A leucine partway along a helix of CbpM, a chaperone-modulator protein from Gammaproteobacteria, lies at the center of this site, with several side chains of the starting nanobody gathered around it. Every structure and binding outcome here is computed, and none is measured.

Target sequence: MNNSVRRLTLTELSRRVALPVATVTEIVELGIIEPEARDPHWLFDETVTVIVTRAARLHRDLAMDWSGVALALELIEDNQRLRRENAALRRRLARLLE

Starting nanobody: QWQLVESGGGLVQAGGSLRLSCTASGFTDHNVLMGWYRQTAGNEREWVAFISVSLRAVYADSVKGRFTISRDNAKNTVYLQMNSLKPEDTAVYYCATIETDDDLSASWGQGTPVTVSS

The two are predicted to dock like this:
Amino acid sequence: MNNSVRRLTLTELSRRVALPVATVTEIVELGIIEPEARDPHWLFDETVTVIVTRAARLHRDLAMDWSGVALALELIEDNQRLRRENAALRRRLARLLE
Amino acid sequence: QWQLVESGGGLVQAGGSLRLSCTASGFTDHNVLMGWYRQTAGNEREWVAFISVSLRAVYADSVKGRFTISRDNAKNTVYLQMNSLKPEDTAVYYCATIETDDDLSASWGQGTPVTVSS
Repeated sequence: MNNSVRRLTLTELSRRVALPVATVTEIVELGIIEPEARDPHWLFDETVTVIVTRAARLHRDLAMDWSGVALALELIEDNQRLRRENAALRRRLARLLE
Repeated sequence: QWQLVESGGGLVQAGGSLRLSCTASGFTDHNVLMGWYRQTAGNEREWVAFISVSLRAVYADSVKGRFTISRDNAKNTVYLQMNSLKPEDTAVYYCATIETDDDLSASWGQGTPVTVSS
């Protein structure tokens, strides 16, 4: 049961993604990830490690500050959503024109 | 494989303006982020701005309010309007595309130099 879903403390997340606690705190404050619980302390779903790893890659490889990373991730998600919506609409149109 | 061609760089006095442009050629996935970076000698490239296919834009704090990025999807062209230029804006400006797949792969232009004299 608990082995398939795991909650991480801030310190555990910091170790898992190899970033300083202060950096992970900034990432949370910018809205890049959100904890599942805030009281008495932040707890994160394990899957946030994927998001943080992607954010760290943007920060490192593309030389963006963390505030820029937060906004770029929004734009990337918007582009992917629009691509999926466009593909779905094209399939629906093709079926209607048969 | 993208080829990115920048233009519009040059010498300008502080307080002046320049407009950079960059055209992407080759097979183009319109659903890429396009944007600009800059680099001064001896330093790493610095992000400046990105714009999505839906024309939403994000800016580095250092240029916000002075620079405006825009995009013509029909021409696969991105522009950077640079106003109120400062000597610290002096750099080689690079056009970039970021694919929005899981790889987030970047393609870069050769750069266009901008010099802002005091």

That leucine is the target's L75, flanked by nonpolar L71, A72 and I76 and acidic E74 and D78. Each design makes replacements in the baseline, the best nanobody so far.

The first design, T100Y in CDR3, ranks about the same as the start. Threonine rests against target I76 and N79, its backbone hydrogen bonding to Q80. Tyrosine instead meets target L75 and N79 in a shifted pose, apparently an even trade, and is not kept.

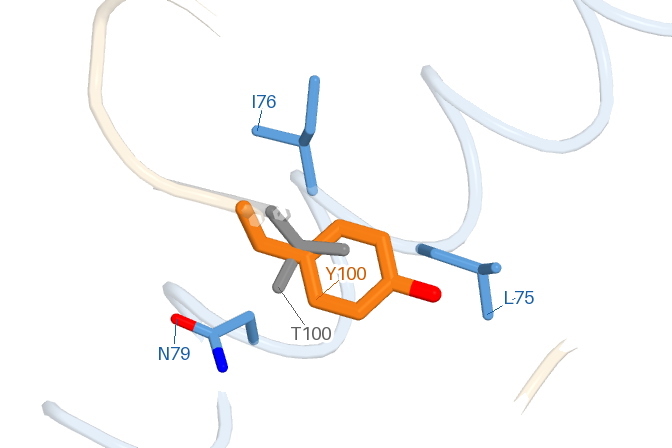
T100Y near target L75, I76 and N79, with the old side chain gray, the new one orange and target residues blue. Throughout, dashed lines are the polar contacts of just the one model drawn; the text counts only contacts that most of the models share.

With S52Y in CDR2 and T100Q, predicted binding is far weaker. No reliable pose emerges, so the new contacts are unknown. The binder's small S52 sits against target L75, where a ring may not fit.

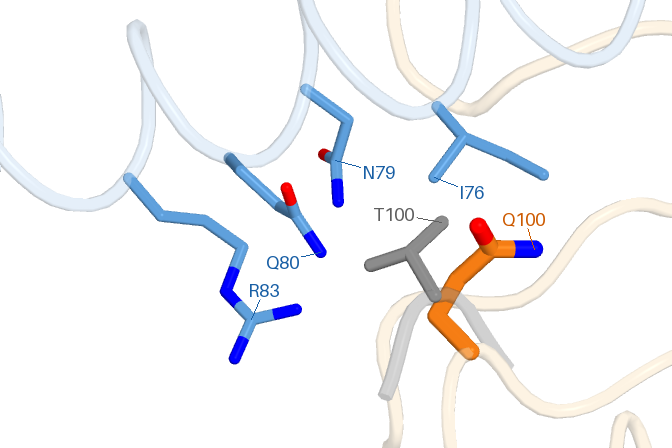
T100Q beside target I76, N79, Q80 and R83.

Pairing N31L and L33I in CDR1 leaves computed binding essentially level. As the pose shifts, binder position 31 leaves target R83, while position 33 keeps target L75 and exchanges I76 for A72. The baseline stays.

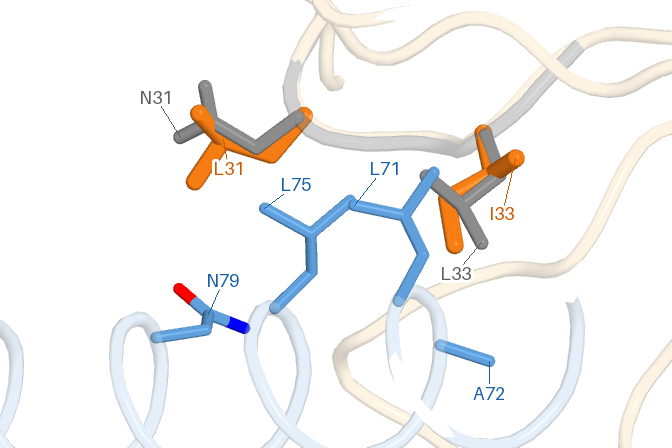
L33I and N31L with target L71, A72, L75 and N79.

The CDR2 replacement R56N makes little difference to predicted affinity and is set aside. Arginine forms salt bridges with target E74 and D78 and leans on L75, whereas asparagine holds no lasting contact. The contacts don't explain why this costs so little.

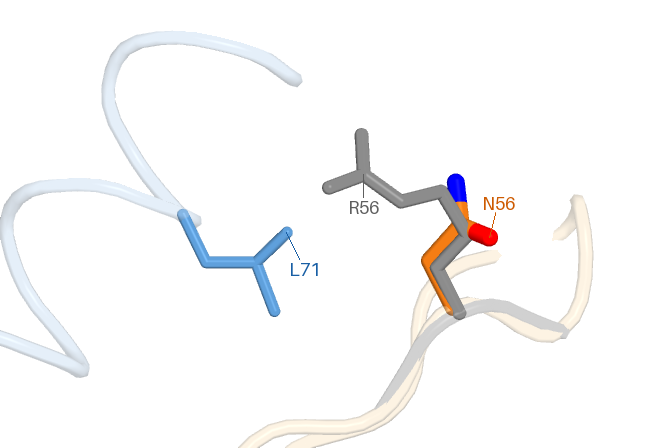
R56N near target L71.

A design combining S52G with D102T in CDR3 ranks better. Glycine only grazes target L75 and N79, threonine gives up a backbone hydrogen bond to target R57, and the binder's R56 gains packing against target E74. Removing the serine side chain may let CDR2 settle against the helix, though neither replacement is tested alone. Both enter the baseline.

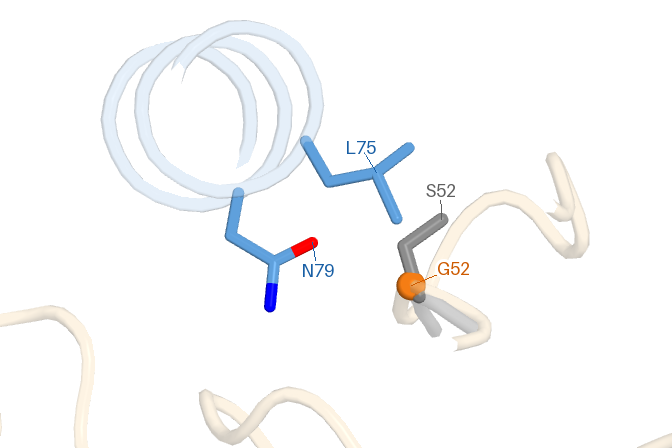
S52G beside target L75 and N79.

Computed binding goes down with Y59N in CDR2 plus T100P. The binder's Y59 has only a glancing contact with target L71 to lose. Proline, which restricts the backbone and lacks an amide hydrogen, loses the hydrogen bond to target Q80 and merely brushes I76 and N79. Either replacement could be responsible.

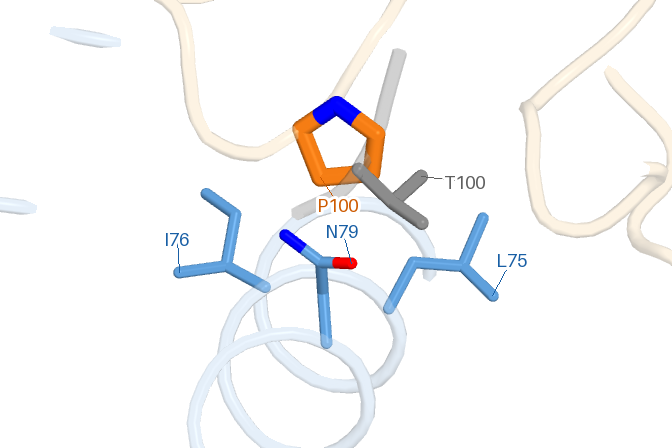
T100P near target L75, I76 and N79.

N31S together with D103E in CDR3 is inferior by the score. Glutamate forms a salt bridge with target R57 in place of a backbone hydrogen bond, but the short serine scarcely reaches target R83. Lost packing may outweigh the new charge pair.

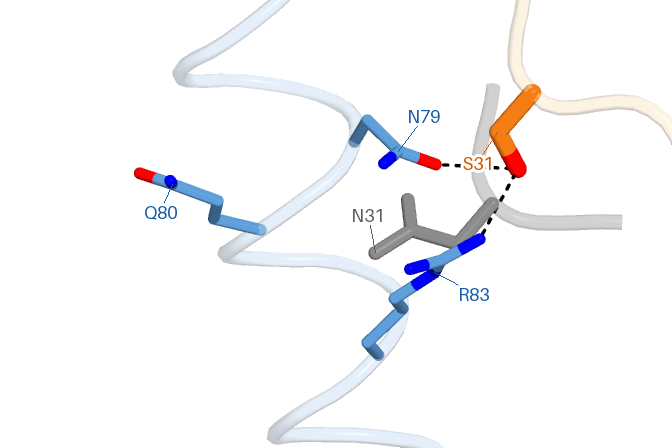
N31S with target N79, Q80 and R83.

Predicted affinity is lower for R56G. The salt bridges to target E74 and D78 vanish, and contact with L75 fades. Since asparagine sheds these without penalty on the earlier baseline, the cause may be excess flexibility in a loop that now also carries G52.

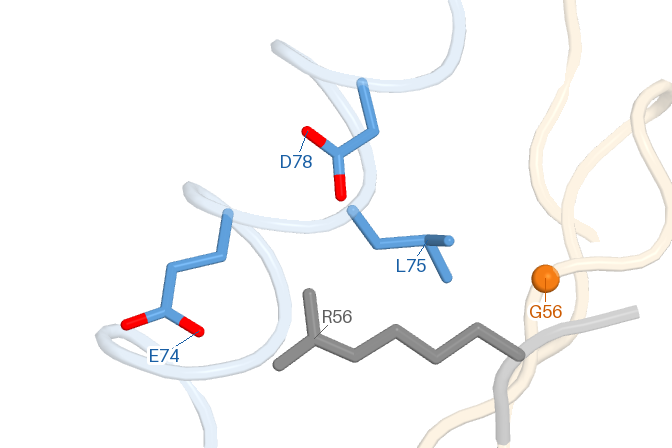
R56G beside target E74, L75 and D78.

V58I in CDR2 makes predicted binding stronger. Valine already touches target L71 and L75, and isoleucine, one carbon larger, reaches A72 too, probably filling this nonpolar patch more completely. The binder's framework W47 also gains a hydrogen bond to target D65. I58 is carried forward.

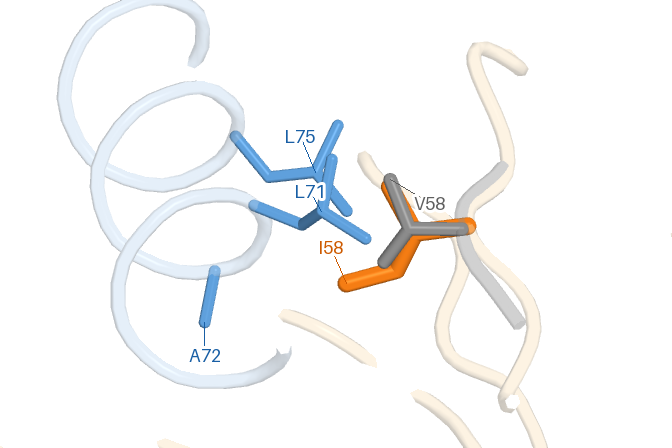
V58I with target L71, A72 and L75.

The design carrying N31V and the CDR3 replacement D101S ranks far worse. Serine loses aspartate's salt bridge to target R83, and valine contacts that arginine through a backbone hydrogen bond instead of packing. The binder's T100 also slips off target I76 and N79, suggesting a wider loosening.

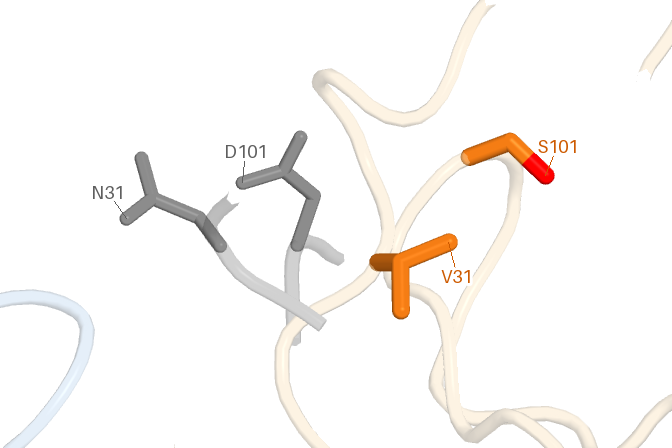
N31V and D101S on the binder.

Combining G52Y and D101G sends computed binding sharply down, with no dependable pose to inspect. Tyrosine may crowd target L75, and glycine cannot preserve the salt bridge to target R83, but their effects can't be separated.

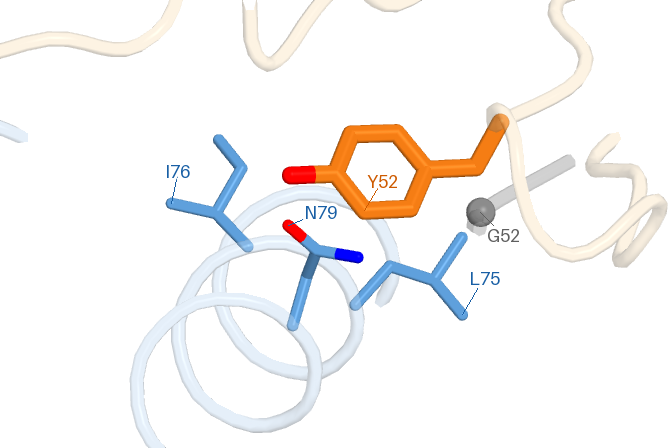
G52Y near target L75, I76 and N79.

On its own, L33R gives much lower predicted affinity. Leucine nestles against target L75 and I76, while the arginine design cannot be placed with confidence. A long, charged side chain is probably a poor match for that oily surface.

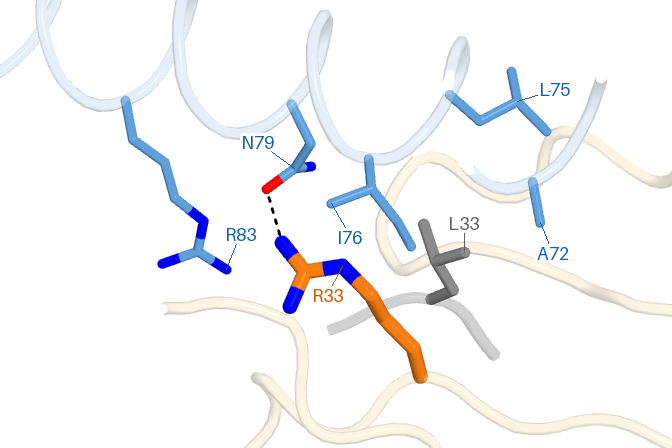
L33R among target A72, L75, I76, N79 and R83.

N31L, now tried alone, ranks worse. Leucine keeps contact with target R83 and adds backbone hydrogen bonds to N79 and R83, but its neighbors seem to pay. The binder's V32 and V53 lose contacts with target N79, and its L33 comes away from target I76.

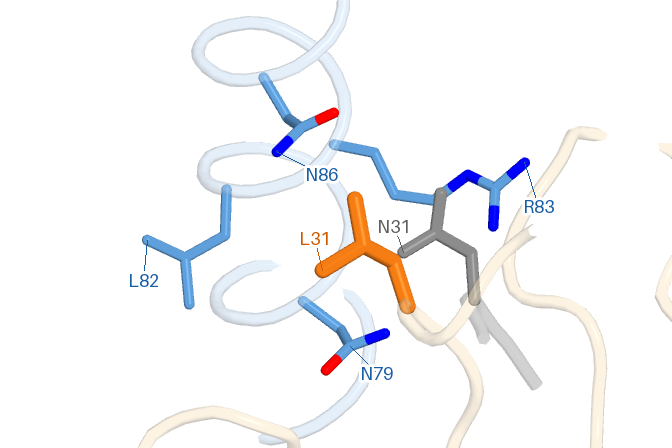
N31L beside target N79, L82, R83 and N86.

Y59M with T100Y is far inferior by the score. Tyrosine retains threonine's contacts and adds a hydrogen bond to target N79, while methionine finds no stable partner. The binder's V32 and W47 lose hydrogen bonds to target N79 and D65. The earlier neutral result for T100Y casts suspicion on Y59M, although the baseline has since changed.

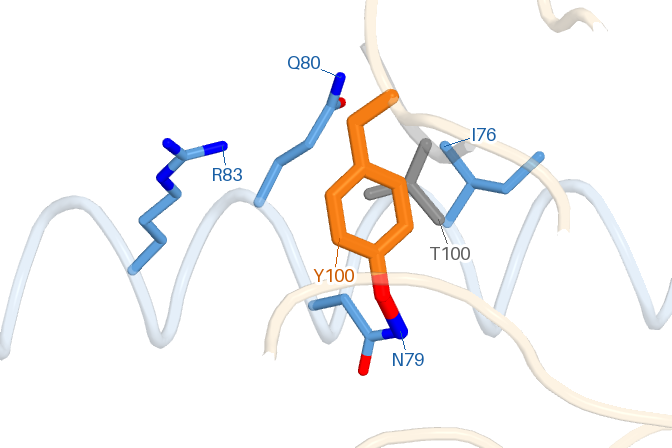
T100Y with target I76, N79, Q80 and R83.

Predicted binding holds about steady with I98L in CDR3. Leucine keeps isoleucine's contact with target L62 and adds L58 and I76, yet touching more residues brings no clear benefit. The baseline retains I98.

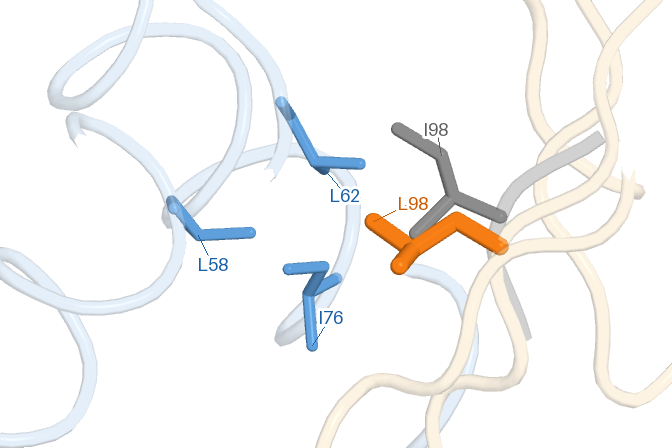
I98L near target L58, L62 and I76.

For F50V and G52L, both in CDR2, predicted binding is much weaker. Valine still meets target M64, with a smaller surface than phenylalanine offers. Leucine presses on target L75 while the binder's L33 loses that contact, so bulk at position 52 may displace a useful neighbor.

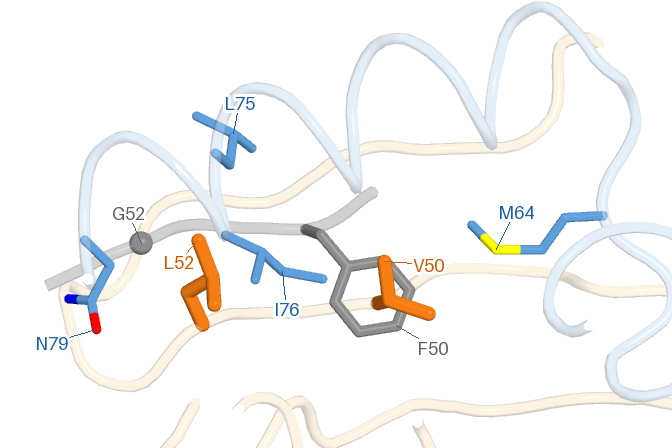
G52L and F50V with target M64, L75, I76 and N79.

Computed binding goes up with N31W and D103S, and both are kept. Where asparagine meets only target R83, tryptophan spreads across L82, R83 and N86. Serine makes a backbone hydrogen bond to target R57, which the baseline's aspartate only skims. The broad ring plausibly helps, though the gain belongs to the pair.

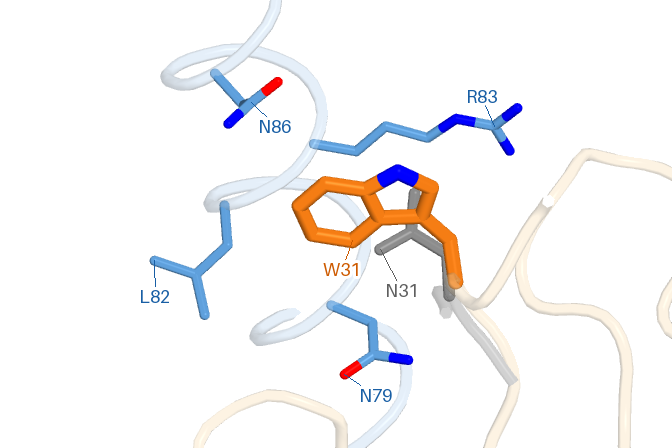
N31W beside target N79, L82, R83 and N86.

The best design overall carries N31W, S52G, V58I, D102T and D103S. It ranks far better than the start, and its interface is predicted with moderate confidence.

Final nanobody: QWQLVESGGGLVQAGGSLRLSCTASGFTDHWVLMGWYRQTAGNEREWVAFIGVSLRAIYADSVKGRFTISRDNAKNTVYLQMNSLKPEDTAVYYCATIETDTSLSASWGQGTPVTVSS

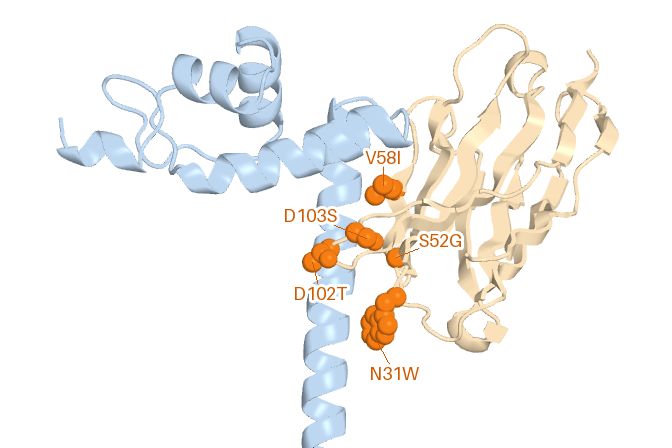
The whole final complex, with the target pale blue, the binder pale orange and side chains that differ from the start as orange spheres.

The predictions favor a binder that covers the target's L71, A72, L75 and I76 with fitted nonpolar side chains, namely leucine at binder position 33 and isoleucine at 58. Alongside, the binder's Y37, W47, F50, I98 and W108 cover target L62 and M64. On the evidence of paired replacements, binder position 52 is best left tiny, and position 31 suits a broad aromatic ring over target L82, R83 and N86.

Around that core, the favored binder keeps R56 near target E74, T100 against target I76 and N79, an acidic residue near target R83, and a backbone hydrogen bond from position 103 to target R57. The predictions argue against arginine at binder position 33 and glycine at 56, and, less directly, against bulk at 52, proline at 100 and replacing Y59 or D101.